# Fitting a minibinder to a DUF4440 protein

A tyrosine projects from a helix of the target, a DUF4440 domain-containing protein from Cytophagales, with charged side chains nearby and a loop to one side. Our binder, 83 residues long, meets this surface with its first two helices. All structures and outcomes here are computed, and none is measured.

Target: MNKFILLFTVLCFLNACAKKEPAKEVTISLDEISIRYARDLSNKAIAEKDTMAIDKVWMDNFFILSSGDEMVEGKAKNRKLFVDTFQSRPDAVYVRTPDQIHVYNAWNMASEMGTWEGSWTGSEGKVEVGGTYYAKWHKVKSQWLLRAEIFTATYCRGGSFCASQPINNQR

Starting binder: MKKGKVSIRKFADILAKSIVELEKVSKNKNKEKLLEIAQKAVEKYAETDDEEEWYDYIRKVFKEEGFSDEDAEIFIKAIKKRL

Predicted complex (target, then binder):
């Protein structure tokens, strides 16, 4: 009698454990789609050189750590940098392509990892640079905004721009 | 020959890009509704293997949520371009 009771108890525990549902990996959250959309707006603003739209996806304290190791702090300074870049490099192309987005809903934060490409025509011809990036997003009043972007080059092609070290790396 | 389905992540990426394209021309500027439709559309895409059934789902939901038939076809065209 005790051996049968023990067996049924163990079997019930095993069945209960075996019926636990795994996490759903097939669904994409509204937050992730919203972040992908905001990234596409950023890419569109850059592609169109739309200086009125370019900062709409940035937090006030947004910063970029560029592939050349320049730290640019604040929405206003980053907007000015892009305005100056479009004036000095009128054929510039910059694209960020997300691969993975992970939303931490409890803190209204997300990570984005992907690849980036940049190109322009310099005094010695076409320059092409690209690599990987990380971006941090915050959900602020129901809107996903960029907190930070960090760029690392994994290739560079074109003239003396690519042959020289970044200025900050020489210090 | 029928193309295989793309991953759910790639499809979500395609939908987000297609919303940006639609917004260039659409008179209906309800971004929050478009993002909600896109999220539900990703779930529907995971559940169906019939491409035309999925497009019919999009046409239905667009109409229900107050988007024009032209908006639905622009959205579908943008998706097809990227598949």
């Amino acid at each position: 009698m005790n051996k049968f009771i023990l067996l049924f108890t163990v079997l019930c525990f095993l069945n209960a454990c075996a019926k636990k549902e795994p996490a759903k990996e097939v669904t994409i959250s509204l937050d992730e789609i919203s972040i992908r959309y905001a990234r596409d707006l950023s890419n569109k603003a850059i592609a169109e050189k739309d200086t009125m739209a370019i900062d709409k996806v940035w937090m006030d304290n947004f910063f970029i750590l560029s592939s050349g190791d320049e730290m640019v702090e604040g929405k206003a300074k980053n907007r000015k940098l892009f305005v100056d870049t479009f004036q000095s490099r009128p054929d510039a192309v910059y694209v960020r392509t997300p691969d993975q987005i992970h939303v931490y809903n409890a803190w209204n934060m997300a990570s984005e990892m992907g690849t980036w490409e940049g190109s322009w025509t310099g005094s010695e011809g076409k320059v092409e640079v690209g690599g990987t990036y990380y971006a941090k997003w915050h959900k602020v009043k129901s809107q996903w905004l960029l907190r930070a972007e960090i760029f690392t080059a994994t290739y560079c092609r074109g003239g003396s721009f690519c042959a020289s070290q970044p200025i900050n790396n020489q210090r | 020959m029928k193309k295989g389905k793309v991953s759910i992540r790639k499809f979500a990426d395609i939908l987000a890009k297609s919303i940006v394209e639609l917004e260039k021309v659409s008179k209906n500027k309800n971004k929050e509704k478009l993002l909600e439709i896109a999220q539900k559309a990703v779930e529907k895409y995971a559940e169906t293997d019939d491409e035309e059934e999925w497009y019919d789902y999009i046409r239905k939901v667009f109409k229900e949520e107050g988007f024009s038939d032209e908006d639905a076809e622009i959205f579908i065209k943008a998706i097809k371009k990227r598949l």

Each mutant is built on and compared with the reference, the best design so far. Mutations are always in the binder.

## 1. Positions 23, 24 and 35

Problem: With arginine in place of Glu23, alanine in place of Lys24 and threonine in place of Leu35, is the predicted effect on affinity positive, negative or null?

Solution: Strongly negative, and no reliable complex emerges. In the reference, Glu23 hydrogen-bonds to target Tyr37, Lys24 rests against target Lys44, and Leu35 covers target Ile33, Ser34 and Tyr37. Disturbing two of the tyrosine's partners together may be too costly.

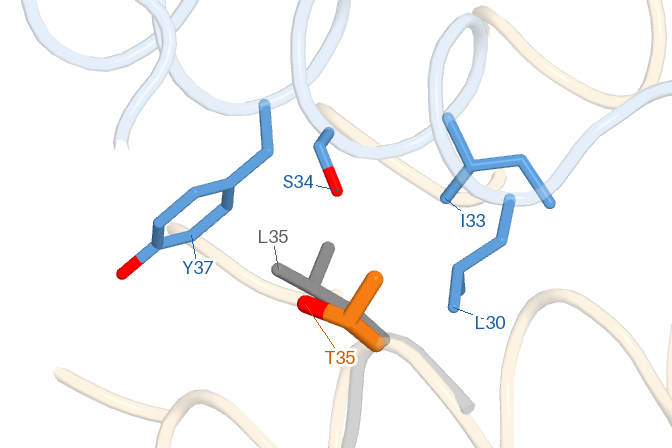
Threonine in place of Leu35 near target Ile33, Ser34 and Tyr37, with the old side chain gray, the new one orange and the target's residues blue. Each close-up shows one of several predicted models, with close polar atoms joined by dashes; the text goes by what most predictions agree on, which may be fewer bonds.

## 2. Positions 24 and 36

Problem: Is predicted binding diminished with glutamate in place of Lys24 and glutamine in place of Glu36?

Solution: No; it is enhanced, and this mutant becomes the reference. Glu24 keeps the packing against target Lys44 and adds a salt bridge, which plausibly outweighs its proximity to target Glu48. Gln36 lies against target Leu30, as the glutamate does.

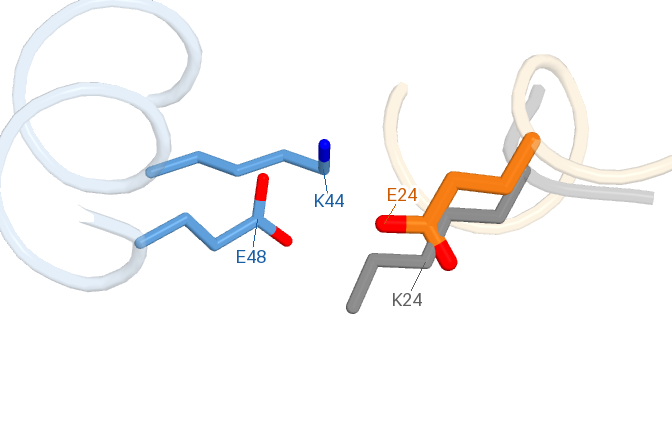
Glutamate in place of Lys24, with target Lys44 and Glu48.

## 3. Positions 20, 39 and 52

Problem: Is a mutant with asparagine in place of Val20, leucine in place of Gln39 and aspartate in place of Glu52 a predicted improvement?

Solution: No, it is a step backward. Asn20 gains a hydrogen bond to target Asp40 but leaves target Lys44, while binder Lys17 loses its bonds to Asp40. Leucine cannot reproduce Gln39's hydrogen bond to the backbone of target Ile28, and it also gives up target Leu30. Position 52 has no steady contact either way.

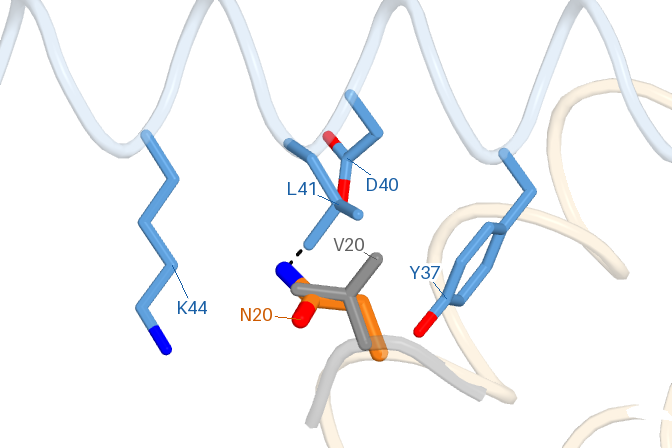
Asparagine in place of Val20, with target Tyr37, Asp40, Leu41 and Lys44.

## 4. Positions 13 and 36

Problem: Is modelled complex formation favoured or disfavoured by lysine in place of Asp13 and valine in place of Gln36?

Solution: Strongly disfavoured. Asp13's salt bridge to target Arg36 gives way to a meeting of two positive charges, a likely penalty. Val36 only grazes target Leu30, and binder Leu35 and Gln39 lose their packing on target Ile33.

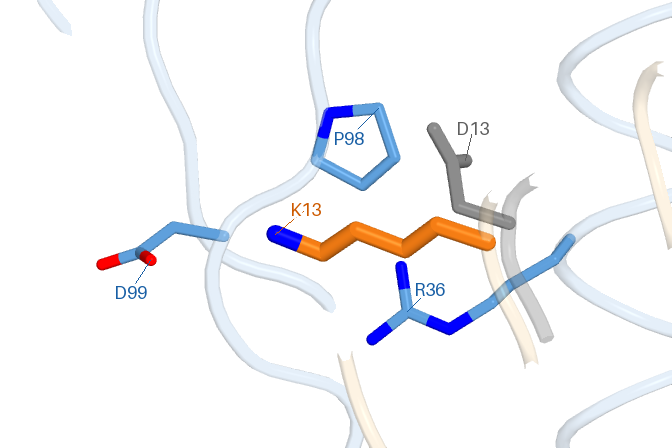
Lysine in place of Asp13, with target Arg36, Pro98 and Asp99.

## 5. Positions 17, 24 and 43

Problem: True or false: asparagine in place of Lys17, threonine in place of Glu24 and lysine in place of Glu43 give weaker predicted binding.

Solution: True. Two salt bridges disappear, Lys17's to target Asp40 and Glu24's to target Lys44, although Asn17 retains the backbone hydrogen bond. Lys43 merely brushes the target loop from Glu25 to Thr27, apparently too little to compensate.

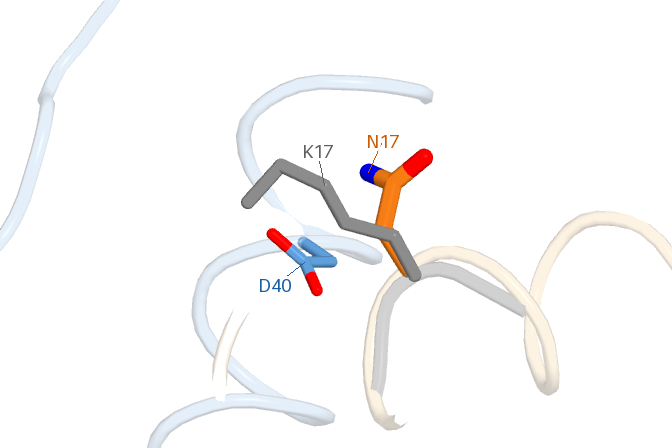
Asparagine in place of Lys17, with target Asp40.

## 6. Positions 9, 13 and 43

Problem: What is the predicted effect on affinity of leucine in place of Arg9, serine in place of Asp13 and arginine in place of Glu43?

Solution: Negative. Leu9 removes a positive charge near target Arg36 but makes only glancing contacts. Ser13 holds Arg36 by a hydrogen bond instead of a salt bridge, and Arg43 pairs with target Glu25. Binder Ala12 loses contact with target Ile28. These mixed changes single out no cause.

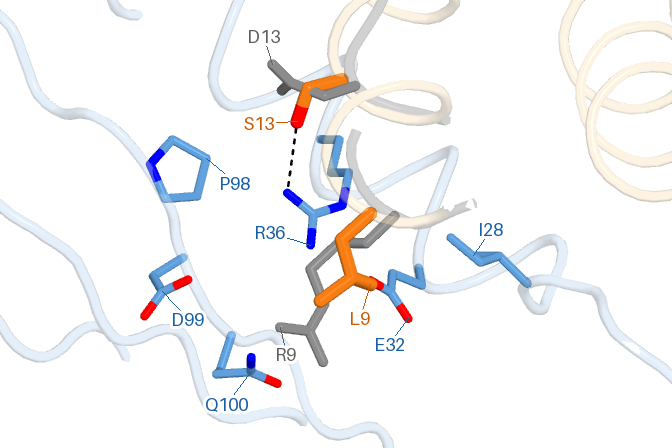
Leucine in place of Arg9 and serine in place of Asp13, with target Ile28, Glu32, Arg36 and Asp99.

## 7. Positions 8, 16 and 31

Problem: Is predicted binding diminished with leucine in place of Ile8, leucine in place of Ala16 and proline in place of Lys31?

Solution: Yes, greatly, and the binder finds no dependable placement. In the reference, Ile8 lies along target Val26 to Ile28, Ala16 sits against target Arg36 and Tyr37, and Lys31 touches that tyrosine. Leucine may crowd the alanine's space, and proline may distort the second helix.

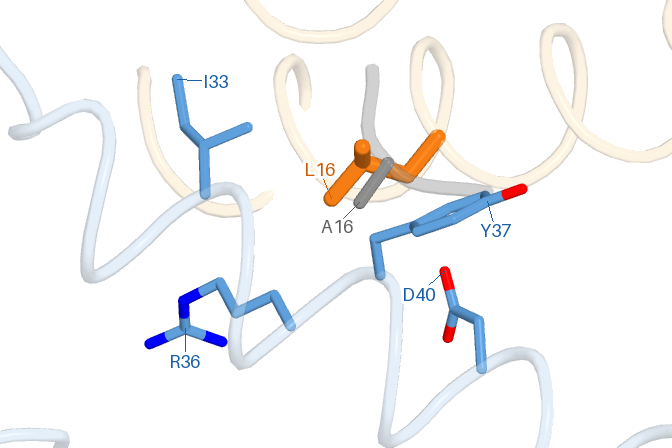
Leucine in place of Ala16, with target Ile33, Arg36, Tyr37 and Asp40.

## 8. Positions 16 and 17

Problem: Do glutamate in place of Ala16 and arginine in place of Lys17 improve on the reference's predicted binding?

Solution: No, they are a long step backward, leaving the complex uncertain. Arginine preserves the charge that Lys17 offers target Asp40, so suspicion falls on Glu16, which would force a longer, acidic side chain into close quarters near that aspartate.

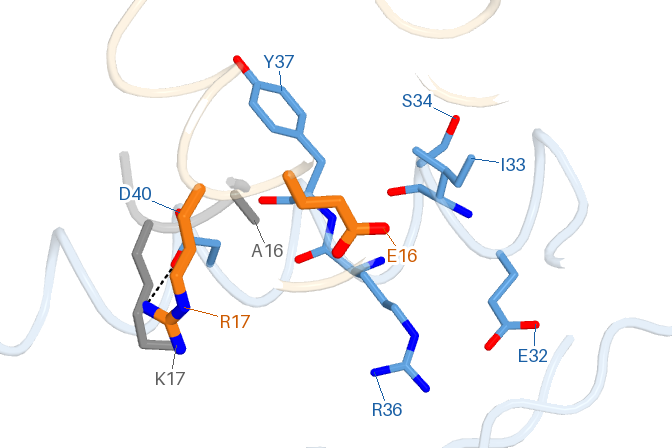
Glutamate in place of Ala16 and arginine in place of Lys17, with target Ile33, Arg36, Tyr37 and Asp40.

## 9. Positions 13, 16 and 82

Problem: Is modelled complex formation favoured or disfavoured by serine in place of Asp13, threonine in place of Ala16 and histidine in place of Arg82?

Solution: Favoured, and this mutant becomes the reference. Thr16 keeps alanine's contacts with target Arg36 and Tyr37, reaches target Ile33 and hydrogen-bonds to target Asp40. Ser13 hydrogen-bonds to Arg36 without putting a negative charge near Asp40. Together they seem to outweigh the lost salt bridges of binder positions 13 and 17. Position 82 makes no lasting contact.

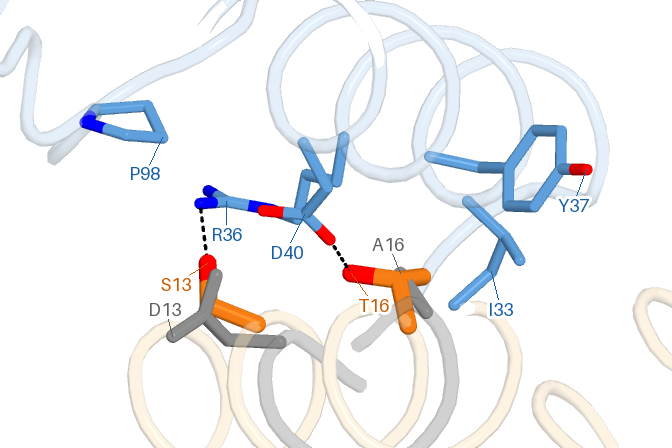
Threonine in place of Ala16 and serine in place of Asp13, with target Ile33, Arg36, Tyr37 and Asp40.

## 10. Positions 9 and 16

Problem: True or false: histidine in place of both Arg9 and Thr16 weakens predicted binding.

Solution: True, severely, and no trustworthy arrangement is found. In the reference, Arg9 forms a salt bridge with target Asp99, hydrogen-bonds to its backbone and touches target Gln100. Histidine may be too short for that role, yet too bulky for Thr16's niche.

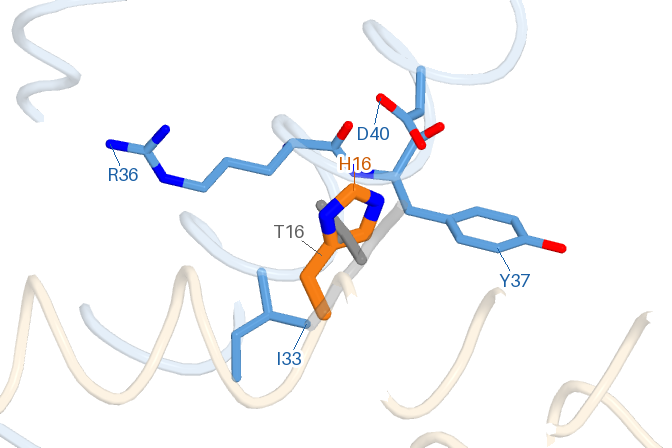
Histidine in place of Thr16, with target Ile33, Arg36, Tyr37 and Asp40.

## 11. Positions 9, 17 and 23

Problem: With glutamate in place of Arg9, phenylalanine in place of Lys17 and arginine in place of Glu23, is the predicted effect on affinity positive, negative or null?

Solution: Strongly negative. Glu9 touches target Arg36 but abandons target Asp99, whose charge it now shares. Arg23 still hydrogen-bonds to target Tyr37 but no longer packs against it. Phe17 keeps the backbone bond to target Asp40 and adds packing, so the other two mutations are likelier causes.

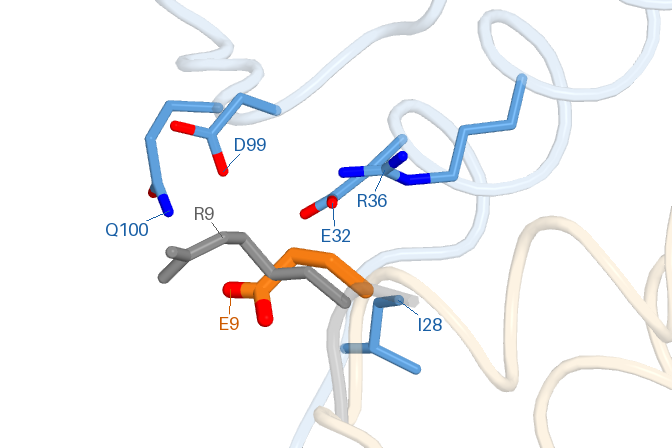
Glutamate in place of Arg9, with target Glu32, Arg36, Asp99 and Gln100.

## 12. Positions 9 and 31

Problem: Is predicted binding diminished with glutamine in place of Arg9 and arginine in place of Lys31?

Solution: No, it is about the same, and the reference stays. Gln9 gives up the bonds to target Asp99 but also removes the like charge near target Arg36. Arg31 adds a hydrogen bond to target Tyr37. Gains may offset losses, or the Asp99 bridge may matter little.

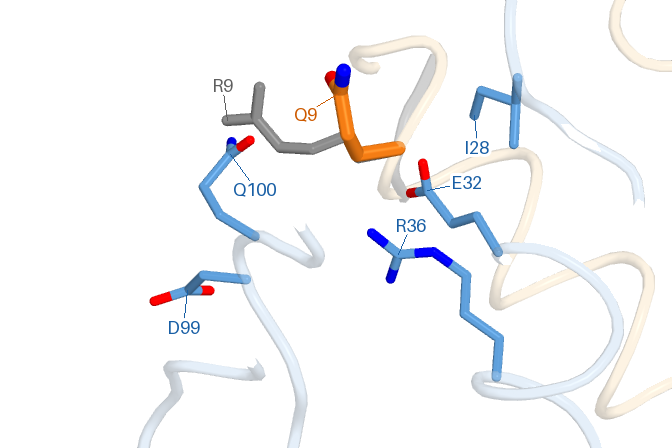
Glutamine in place of Arg9, with target Glu32, Arg36, Asp99 and Gln100.

## 13. Positions 17 and 43

Problem: Is a mutant with histidine in place of Lys17 and arginine in place of Glu43 a predicted improvement?

Solution: No, it is on par, and neither mutation is kept. His17 preserves the hydrogen bond to target Asp40, which uses the binder's backbone. Arg43 still touches target Thr27 but loses the hydrogen bonds that Glu43 makes to it in this reference, suggesting they are dispensable.

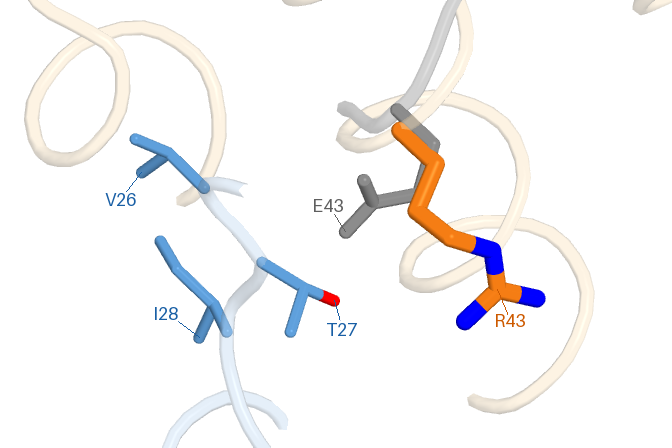
Arginine in place of Glu43, with target Val26, Thr27 and Ile28.

## 14. Positions 9 and 20

Problem: Is modelled complex formation favoured or disfavoured by tryptophan in place of Arg9 and aspartate in place of Val20?

Solution: Strongly disfavoured. Trp9 trades target Asp99 for target Val26 and Ile28. Asp20 gains a salt bridge to target Lys44 but loses valine's packing on target Tyr37 and Leu41, probably a poor exchange. Binder Ser13, Thr16 and Glu23 each lose a contact too.

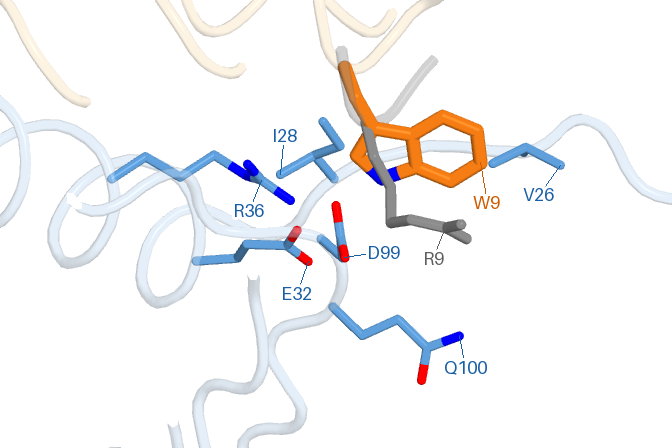
Tryptophan in place of Arg9, with target Val26, Ile28, Arg36 and Asp99.

## 15. Positions 9, 13 and 16

Problem: True or false: lysine in place of Arg9, glutamate in place of Ser13 and tyrosine in place of Thr16 give weaker predicted binding.

Solution: True, by a wide margin, with no convincing docked structure. Lys9 preserves the positive charge, and Glu13 could in principle pair with target Arg36. The likeliest obstacle is Tyr16, a large ring where threonine fits against target Ile33, Arg36 and Tyr37.

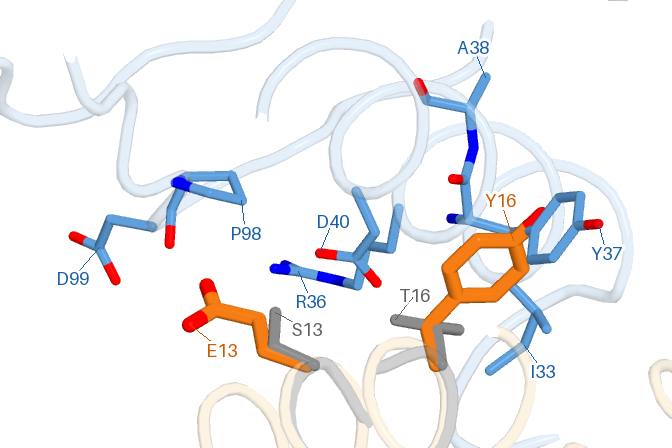
Tyrosine in place of Thr16 and glutamate in place of Ser13, overlaid on the reference structure, with target Ile33, Arg36, Tyr37 and Asp40.

## What this target wants

The best design is mutant 9, carrying Ser13, Thr16, Glu24, Gln36 and His82. Its interface is confidently modelled, and its predicted binding is far better than the starting binder's.

Final binder: MKKGKVSIRKFASILTKSIVELEEVSKNKNKEKLLQIAQKAVEKYAETDDEEEWYDYIRKVFKEEGFSDEDAEIFIKAIKKHL

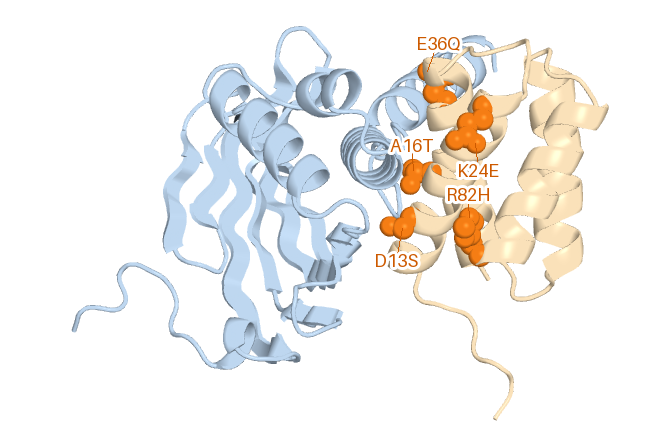
The whole final complex, with the target pale blue, the binder pale orange and side chains that differ from the start as orange spheres.

Every mutant combines mutations, so preferences at single positions are inferences. The predictions favour surrounding target Tyr37 with binder Thr16, Ile19, Val20, Glu23, Lys31 and Leu35. Position 16 suits a small side chain, especially threonine with its bond to target Asp40, and position 20 suits a compact nonpolar one.

Around this core, they favour serine at binder position 13 facing target Arg36 and glutamate at 24 facing target Lys44. Ile8, Gln39 and Val42 hold the target loop around Ile28, while Gln36 meets target Leu30. Positions 17 and 43 allow some variation, and Arg9 can give way to glutamine, at least alongside Arg31.

The predictions argue against lysine at binder position 13, asparagine or aspartate at 20 and arginine at 23. Above all, they discourage anything larger than threonine at 16, where every such mutant loses its reliable fit to the target.